Tuning a minibinder against a bacterial DUF4375 protein

The starting design was a helical minibinder of 90 residues, resting its first and third helices against a bacterial DUF4375 domain-containing protein. Every structure and binding effect described here was computed by a prediction model, with none measured in a laboratory.

The target, possibly one domain of the full protein: MITESTIERVLARLESGRDDFAVEIQDFAEAQPFLMSYLTNEETEAFTEEEREFLLFGALVIYQSVTDQLVEPGVADVAQISAAEEANYVILQGTKGNFRDRLTPFFEQSPQEDLLAFVEDMLVADEEDAITKEGREPLFVTLKTVVDVLT

The starting binder: HRDIIKLILSVVKELREFLKELEEDGPDDESLLEDLRDFFEDIFERYDDYDREDMQVVATIIAILFGEDFPDFDPDDLMDVLDEILEEAQ

Co-folded model of the target and the binder:
């Protein structure tokens, strides 16, 4: 299980240096080309520009938290990504209520509670309203899919 | 760090739109490299306020994503085009 302290260490490192940040994105894309494609594909055009930026940043934090605490994950292929996303939408479709209520089954079914809490906090702790209310569930499912294929 | 994410996402979006138009027209391999050169020359001209190191990251990411969509294409040909454009932008 990826810990909150690992996530916080990764966040502090990423937000401290701009030049290192570009290299970190390149390293992610080289290590996980199909995830990079998934996060930038035509279907992400349904998100706002700010939501797409949060999506890529969130994925980078997840990837680096896994490599920092565990081992380098294998390359997630298109079939693995697609299957994980489908499973997550099946879970979401069975939920009702507000955003936090709809996340309960995801937390119950995953051992990665700290990573999921990070994703939830990122989507609700928005000082400038960069994340739309309509975008919260799809953004959570997308980042949950990243968690699933990397852990 | 948000500026580089925004750059990457903008250029990748434009690349995907460009490639979609090429697939509809059905270009051959020689025309594809020429069209890609024109595309990237336009991109690097429009984003000329980013430094070379950032544009090298963008070029590398583009090559990775392009290789996924065009696996039979020689990636060395694409990297040669991108390297030439980056040198001209100096």
């Amino acid at each position: 299980m990826i810990t909150e302290s690992t996530i916080e260490r990764v966040l502090a490192r990423l937000e401290s240096g701009r030049d290192d940040f570009a290299v970190e994105i390149q390293d992610f894309a080289e290590a996980q080309p199909f995830l990079m494609s998934y996060l930038t594909n035509e279907e992400t055009e349904a998100f706002t520009e700010e939501e797409r930026e949060f999506l890529l940043f969130g994925a980078l934090v997840i990837y680096q938290s896994v490599t920092d605490q565990l081992v380098e994950p294998g390359v997630a292929d298109v079939a693995q990504i697609s299957a994980a996303e489908e499973a997550n939408y099946v879970i979401l479709q069975g939920t009702k209520g507000n955003f936090r209520d709809r996340l309960t089954p995801f937390f119950e079914q995953s051992p990665q509670e700290d990573l999921l809490a990070f994703v939830e906090d990122m989507l609700v702790a928005d000082e400038e309203d960069a994340i739309t209310k309509e975008g919260r569930e799809p953004l959570f499912v997308t980042l949950k899919t990243v968690v699933d294929v990397l852990t | 760090h948000r500026d580089i994410i925004k750059l990457i996402l903008s250029v990748v979006k434009e690349l995907r739109e460009f490639l979609k138009e090429l697939e509809e027209d059905g270009p051959d391999d020689e025309s594809l490299l020429e069209d890609l050169r024109d595309f990237f020359e336009d991109i690097f001209e429009r984003y000329d306020d980013y430094d070379r190191e950032d544009m090298q990251v963008v070029a590398t990411i583009i090559a990775i994503l392009f290789g996924e969509d065009f696996p039979d294409f020689d990636p060395d040909d694409l990297m040669d085009v991108l390297d030439e454009i980056l040198e001209e932008a100096q």

On the binder's first helix, I4, I5, I8 and L9 covered a patch around target F21, I25, E53, L56 and F57, while R16 and K20 made polar contacts further along. On its third helix, V57, T60, I61, I64, L65 and E68 followed the target from A22 to S37. All the changes below were made in the binder.

Round 1. The predicted verdict on S10K was that binding held steady. Binder S10 had no lasting contact, and the lysine only grazed target E49, forming no salt bridge despite their opposite charges. The starting design remained the current lead.

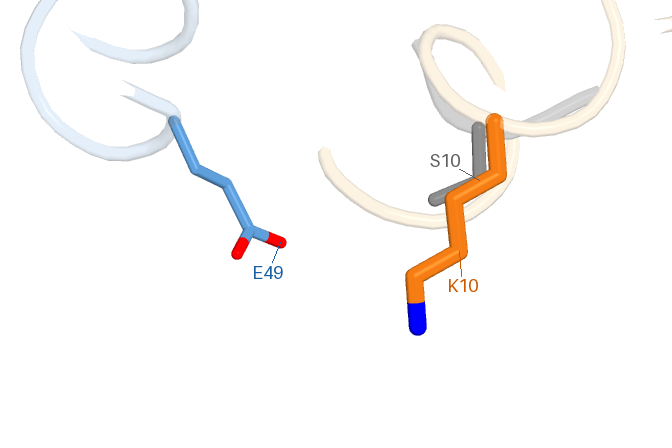
S10K near target E49, with the old side chain gray, the new one orange and the target's residues blue. Each close-up shows one of several predicted models, with close polar atoms joined by dashes; the text follows the consensus of the predictions, so the two can differ.

Round 2. The I64R variant, modelled with the target, seemed a weaker binder and was dropped. The isoleucine had rested against target A29, E30 and P33, whereas arginine kept only P33. A long, charged side chain probably fitted this spot less well than a compact, nonpolar one.

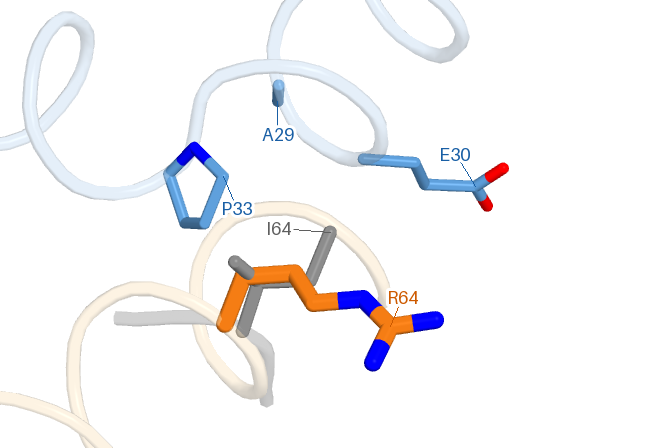
I64R beside target A29, E30 and P33.

Round 3. With R16N, predicted binding came out stronger than for the current lead. The arginine had hydrogen-bonded to target S37 and T40 and leaned on N41. Asparagine kept just the bond to the T40 backbone, and binder V12 gained contact with that threonine. Perhaps the shorter side chain let the helix settle more snugly. R16N was carried forward.

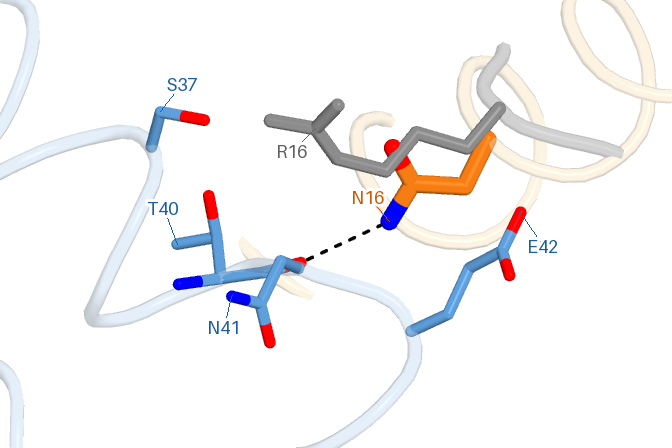
R16N with target S37, T40, N41 and E42.

Round 4. Next came K6R, and the result was predicted to bind about as tightly as the current lead. Both side chains lay against target E53, and arginine added a salt bridge. However, binder D3 now sat near that same negative charge, possibly cancelling the benefit. K6 stayed.

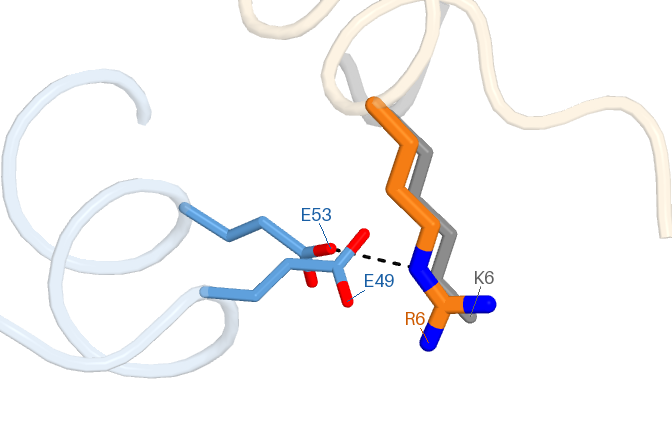
K6R alongside target E49 and E53.

Round 5. The changes were K20R, D54W and E68Y, and the predicted hold on the target was looser. R20 kept the salt bridge to target E42 and added one to E45, while position 54 still only brushed target A22. Y68 lay against target F34, S37 and V78 but lacked the glutamate's hydrogen bond to S37. No single change could be blamed, and none was kept.

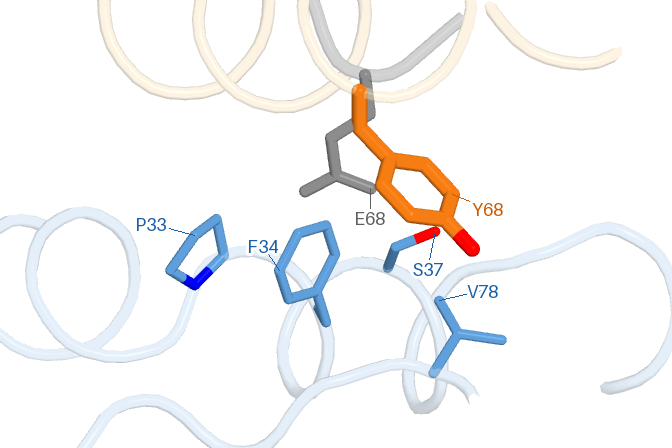
E68Y among target P33, F34, S37 and V78.

Round 6. R2H was likely a wash, according to the prediction. The arginine had only skimmed target R18 and the histidine found no regular partner, so there was apparently little to lose. The current lead stood.

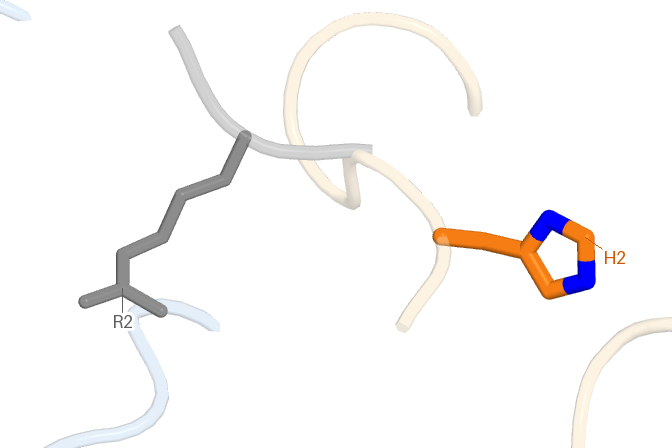
R2H, with the old binder laid onto the new pose and no target residue close enough to draw.

Round 7. For I5T, E53D and E68D together, the computed verdict was little difference. T5 kept the isoleucine's contact with target E53 but lost F21 and I25. The binder's own residue 53 had no steady contact either way, and D68 lost the hydrogen bond to target S37. The contacts did not explain why these losses were tolerated. The set was left behind.

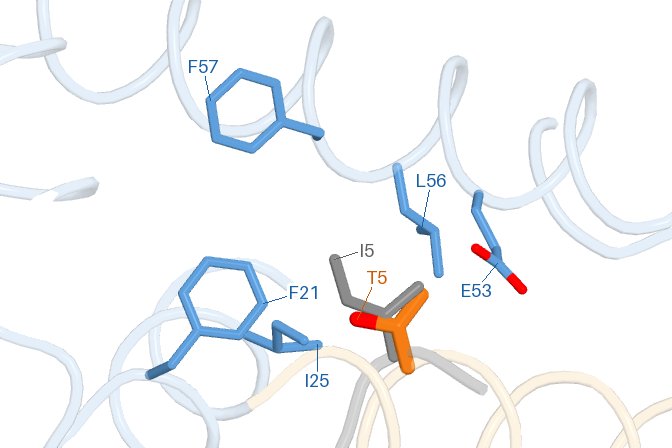
I5T facing target F21, I25, E53, L56 and F57.

Round 8. Modelled alone, E68D appeared to weaken binding. Aspartate, one carbon shorter, hardly reached target P33 and F34 and made no hydrogen bond to S37. That suggested reach mattered, although the same change had passed without net cost in the previous combination. E68 stayed.

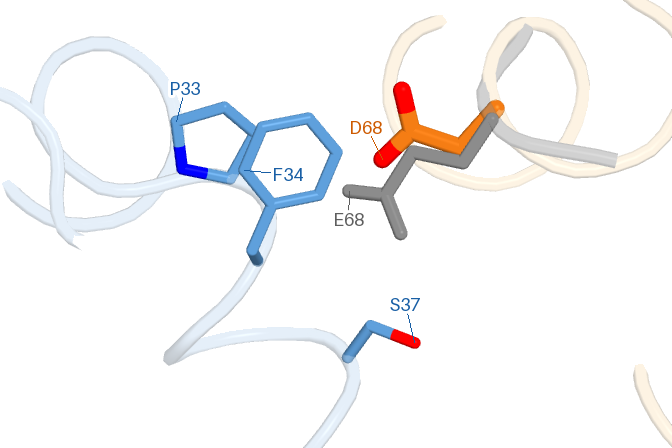
E68D next to target P33, F34 and S37.

Round 9. With V57A, predicted binding came out about equal to the current lead's. Alanine kept target A22 and let go of Q26. New contacts elsewhere, including binder I5 with target F57 and binder L9 with target L56, may have compensated. The change was not adopted.

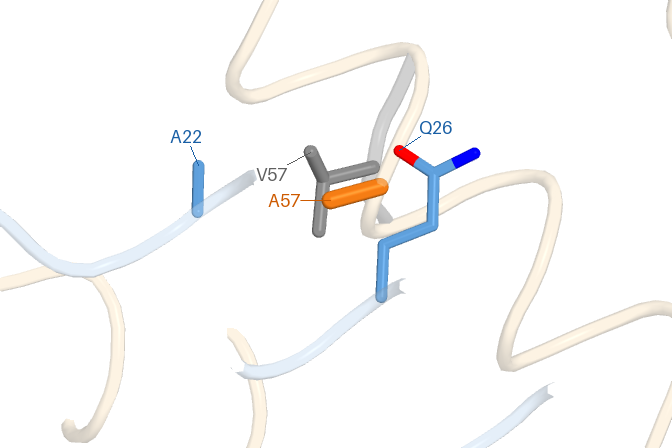
V57A beside target A22 and Q26.

Round 10. H1S, R2M and V12A were evaluated together, giving a tighter predicted binder than the current lead. S1 lightly touched target F21, where histidine had by now lacked a steady contact. M2 traded the arginine's glancing contact with target R18 for packing against target E53, and A12 stayed on target T40. Binder I5, L9 and I61 gained target F57, L56 and I25, respectively. Fuller hydrophobic packing was a plausible reason, but the credit belonged to the group, and all three were carried forward.

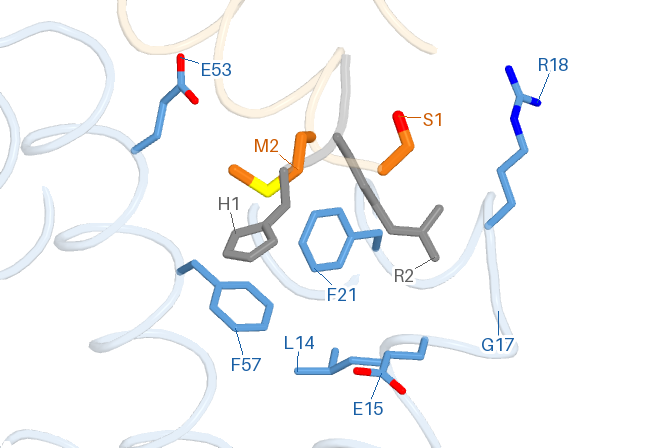
R2M and H1S, with target residues including R18, F21, E53 and F57.

Round 11. The changes were L9E, T60S and I61L, and the modelled hold became far looser. E9 made a salt bridge with target R52 but gave up L56. S60 hydrogen-bonded to target Q26, where threonine had packed. L61 kept target M36 while losing I25, Q26 and A29. The new polar bonds apparently could not repay the lost packing, though the individual costs were unknown. The set was discarded.

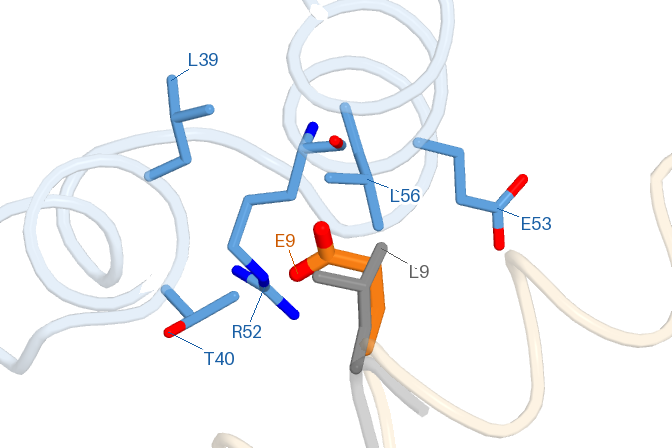
L9E with target L39, T40, R52, E53 and L56.

Round 12. I8S, A12L and K20V were, by prediction, a large setback. In the current lead, these positions had covered target I25, touched target T40 and formed a salt bridge with target E42. The variant could not be placed reliably, so its contacts were unknown. Lost hydrophobic surface, crowding or the missing charge could each have contributed. None was kept.

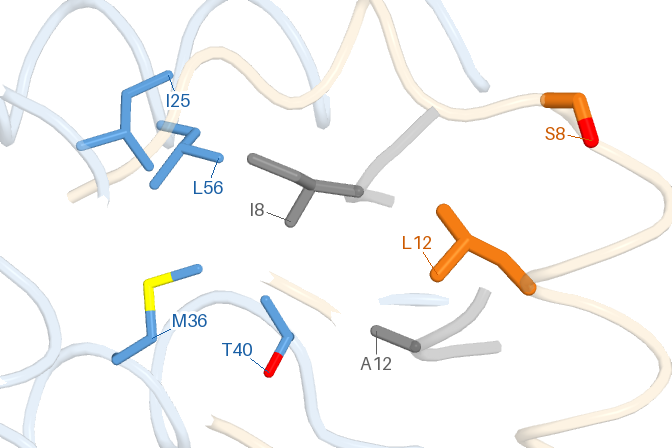
A12L and I8S, with the variant laid onto the earlier design's pose near target I25, M36, T40 and L56.

Round 13. The predicted verdict on L78I was improved binding. This fourth-helix position had no steady target contact before or after. Elsewhere, binder T60 gained a hydrogen bond to target Q26, and binder E53 and V57 reached target V23 and I25, while binder A12 and I61 lost some packing. The differently branched side chain may have shifted the helices indirectly. L78I joined the current lead.

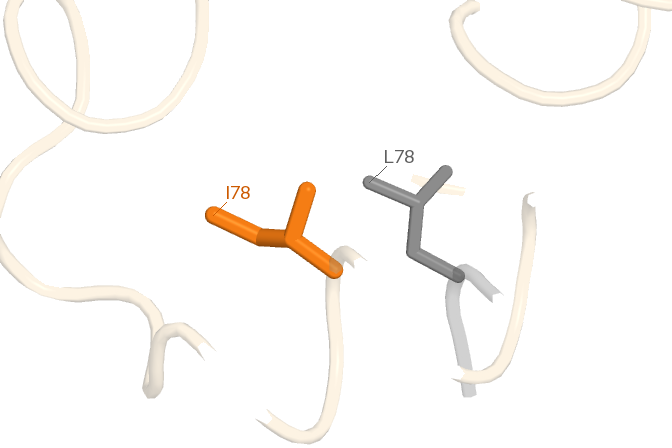
L78I, with no target residue close enough to draw.

Round 14. The E68V variant, modelled in the complex, looked like a weaker binder. Valine rested against target P33, F34 and S37, but its side chain could not make the glutamate's hydrogen bond to S37. As with E68D alone, losing that bond was a plausible cause. E68 was retained.

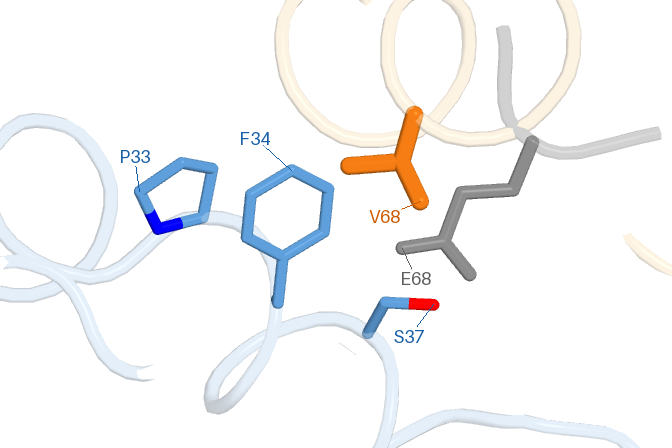
E68V near target P33, F34 and S37.

Round 15. With T60Y, computed binding came out weaker than for the current lead. Tyrosine still touched target Q26 but hydrogen-bonded to E30 instead, and binder E53 and V57 lost target V23 and I25. The bulky ring may have unsettled the third helix, despite some new packing elsewhere. T60 stayed.

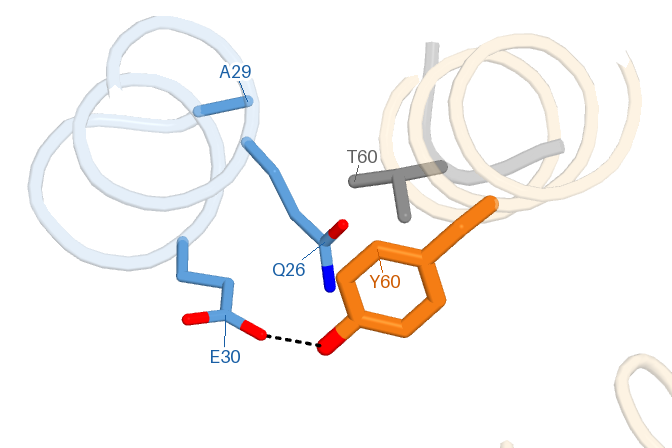
T60Y beside target Q26, A29 and E30.

Round 16. Next came I4L, M55L and E68V, which gave a looser predicted binder. L4 kept target F21 but exchanged D20 and I25 for A22, and position 55 remained without a steady contact. V68 again lacked the bond to target S37. Since E68V had hurt alone, the other two could not be judged. All were dropped.

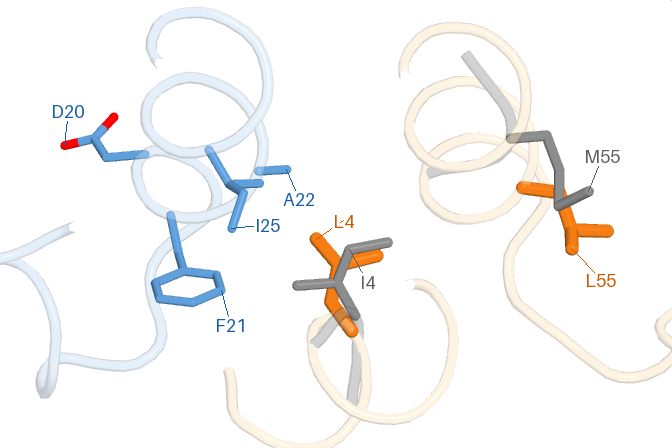
I4L and M55L, shown with target D20, F21, A22 and I25.

Round 17. I62V was predicted to be a wash. Neither side chain consistently met the target, and gains and losses elsewhere seemed to balance. The current lead was unchanged.

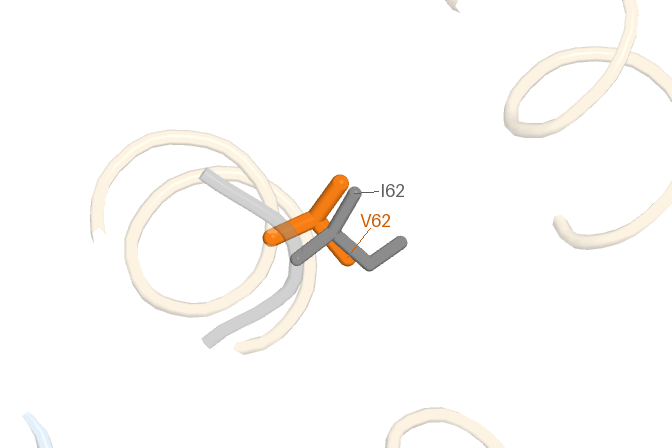
I62V, with no target residue near enough to show.

The best design was the one from round 13, carrying H1S, R2M, V12A, R16N and L78I. It was predicted to bind far better than the start, with a confidently modelled interface.

Its sequence: SMDIIKLILSVAKELNEFLKELEEDGPDDESLLEDLRDFFEDIFERYDDYDREDMQVVATIIAILFGEDFPDFDPDDIMDVLDEILEEAQ

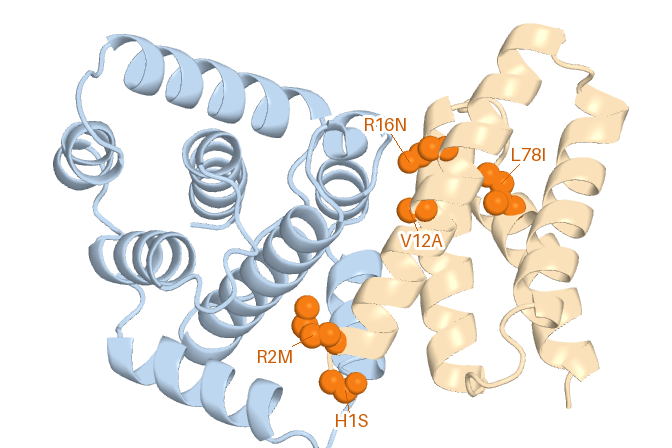
The whole final complex, with the target pale blue, the binder pale orange and side chains that differ from the start as orange spheres.

So what did this target want? The predictions favored nonpolar side chains at binder positions 2, 4, 5, 8 and 9, covering target F21, I25, L56, F57 and the adjoining E53, although the evidence came from grouped changes and one group tolerated T5. Further along, they favored a short, polar N16 bonded to the backbone of target T40, and accepted a small A12. On the third helix, they favored a nonpolar I64 near target A29 and P33, a compact T60 bonded to target Q26, and an E68 long enough to bond to target S37. Binder V57, I61 and L65 filled out that face, with alanine tolerated at 57, and I78 helped from outside the interface.

The predictions argued against arginine at binder position 64, tyrosine at 60, and aspartate or valine at 68. Extra salt bridges brought no predicted gain in the variants that made them, and the largest losses came from combinations that put a polar or charged residue in place of binder I8 or L9.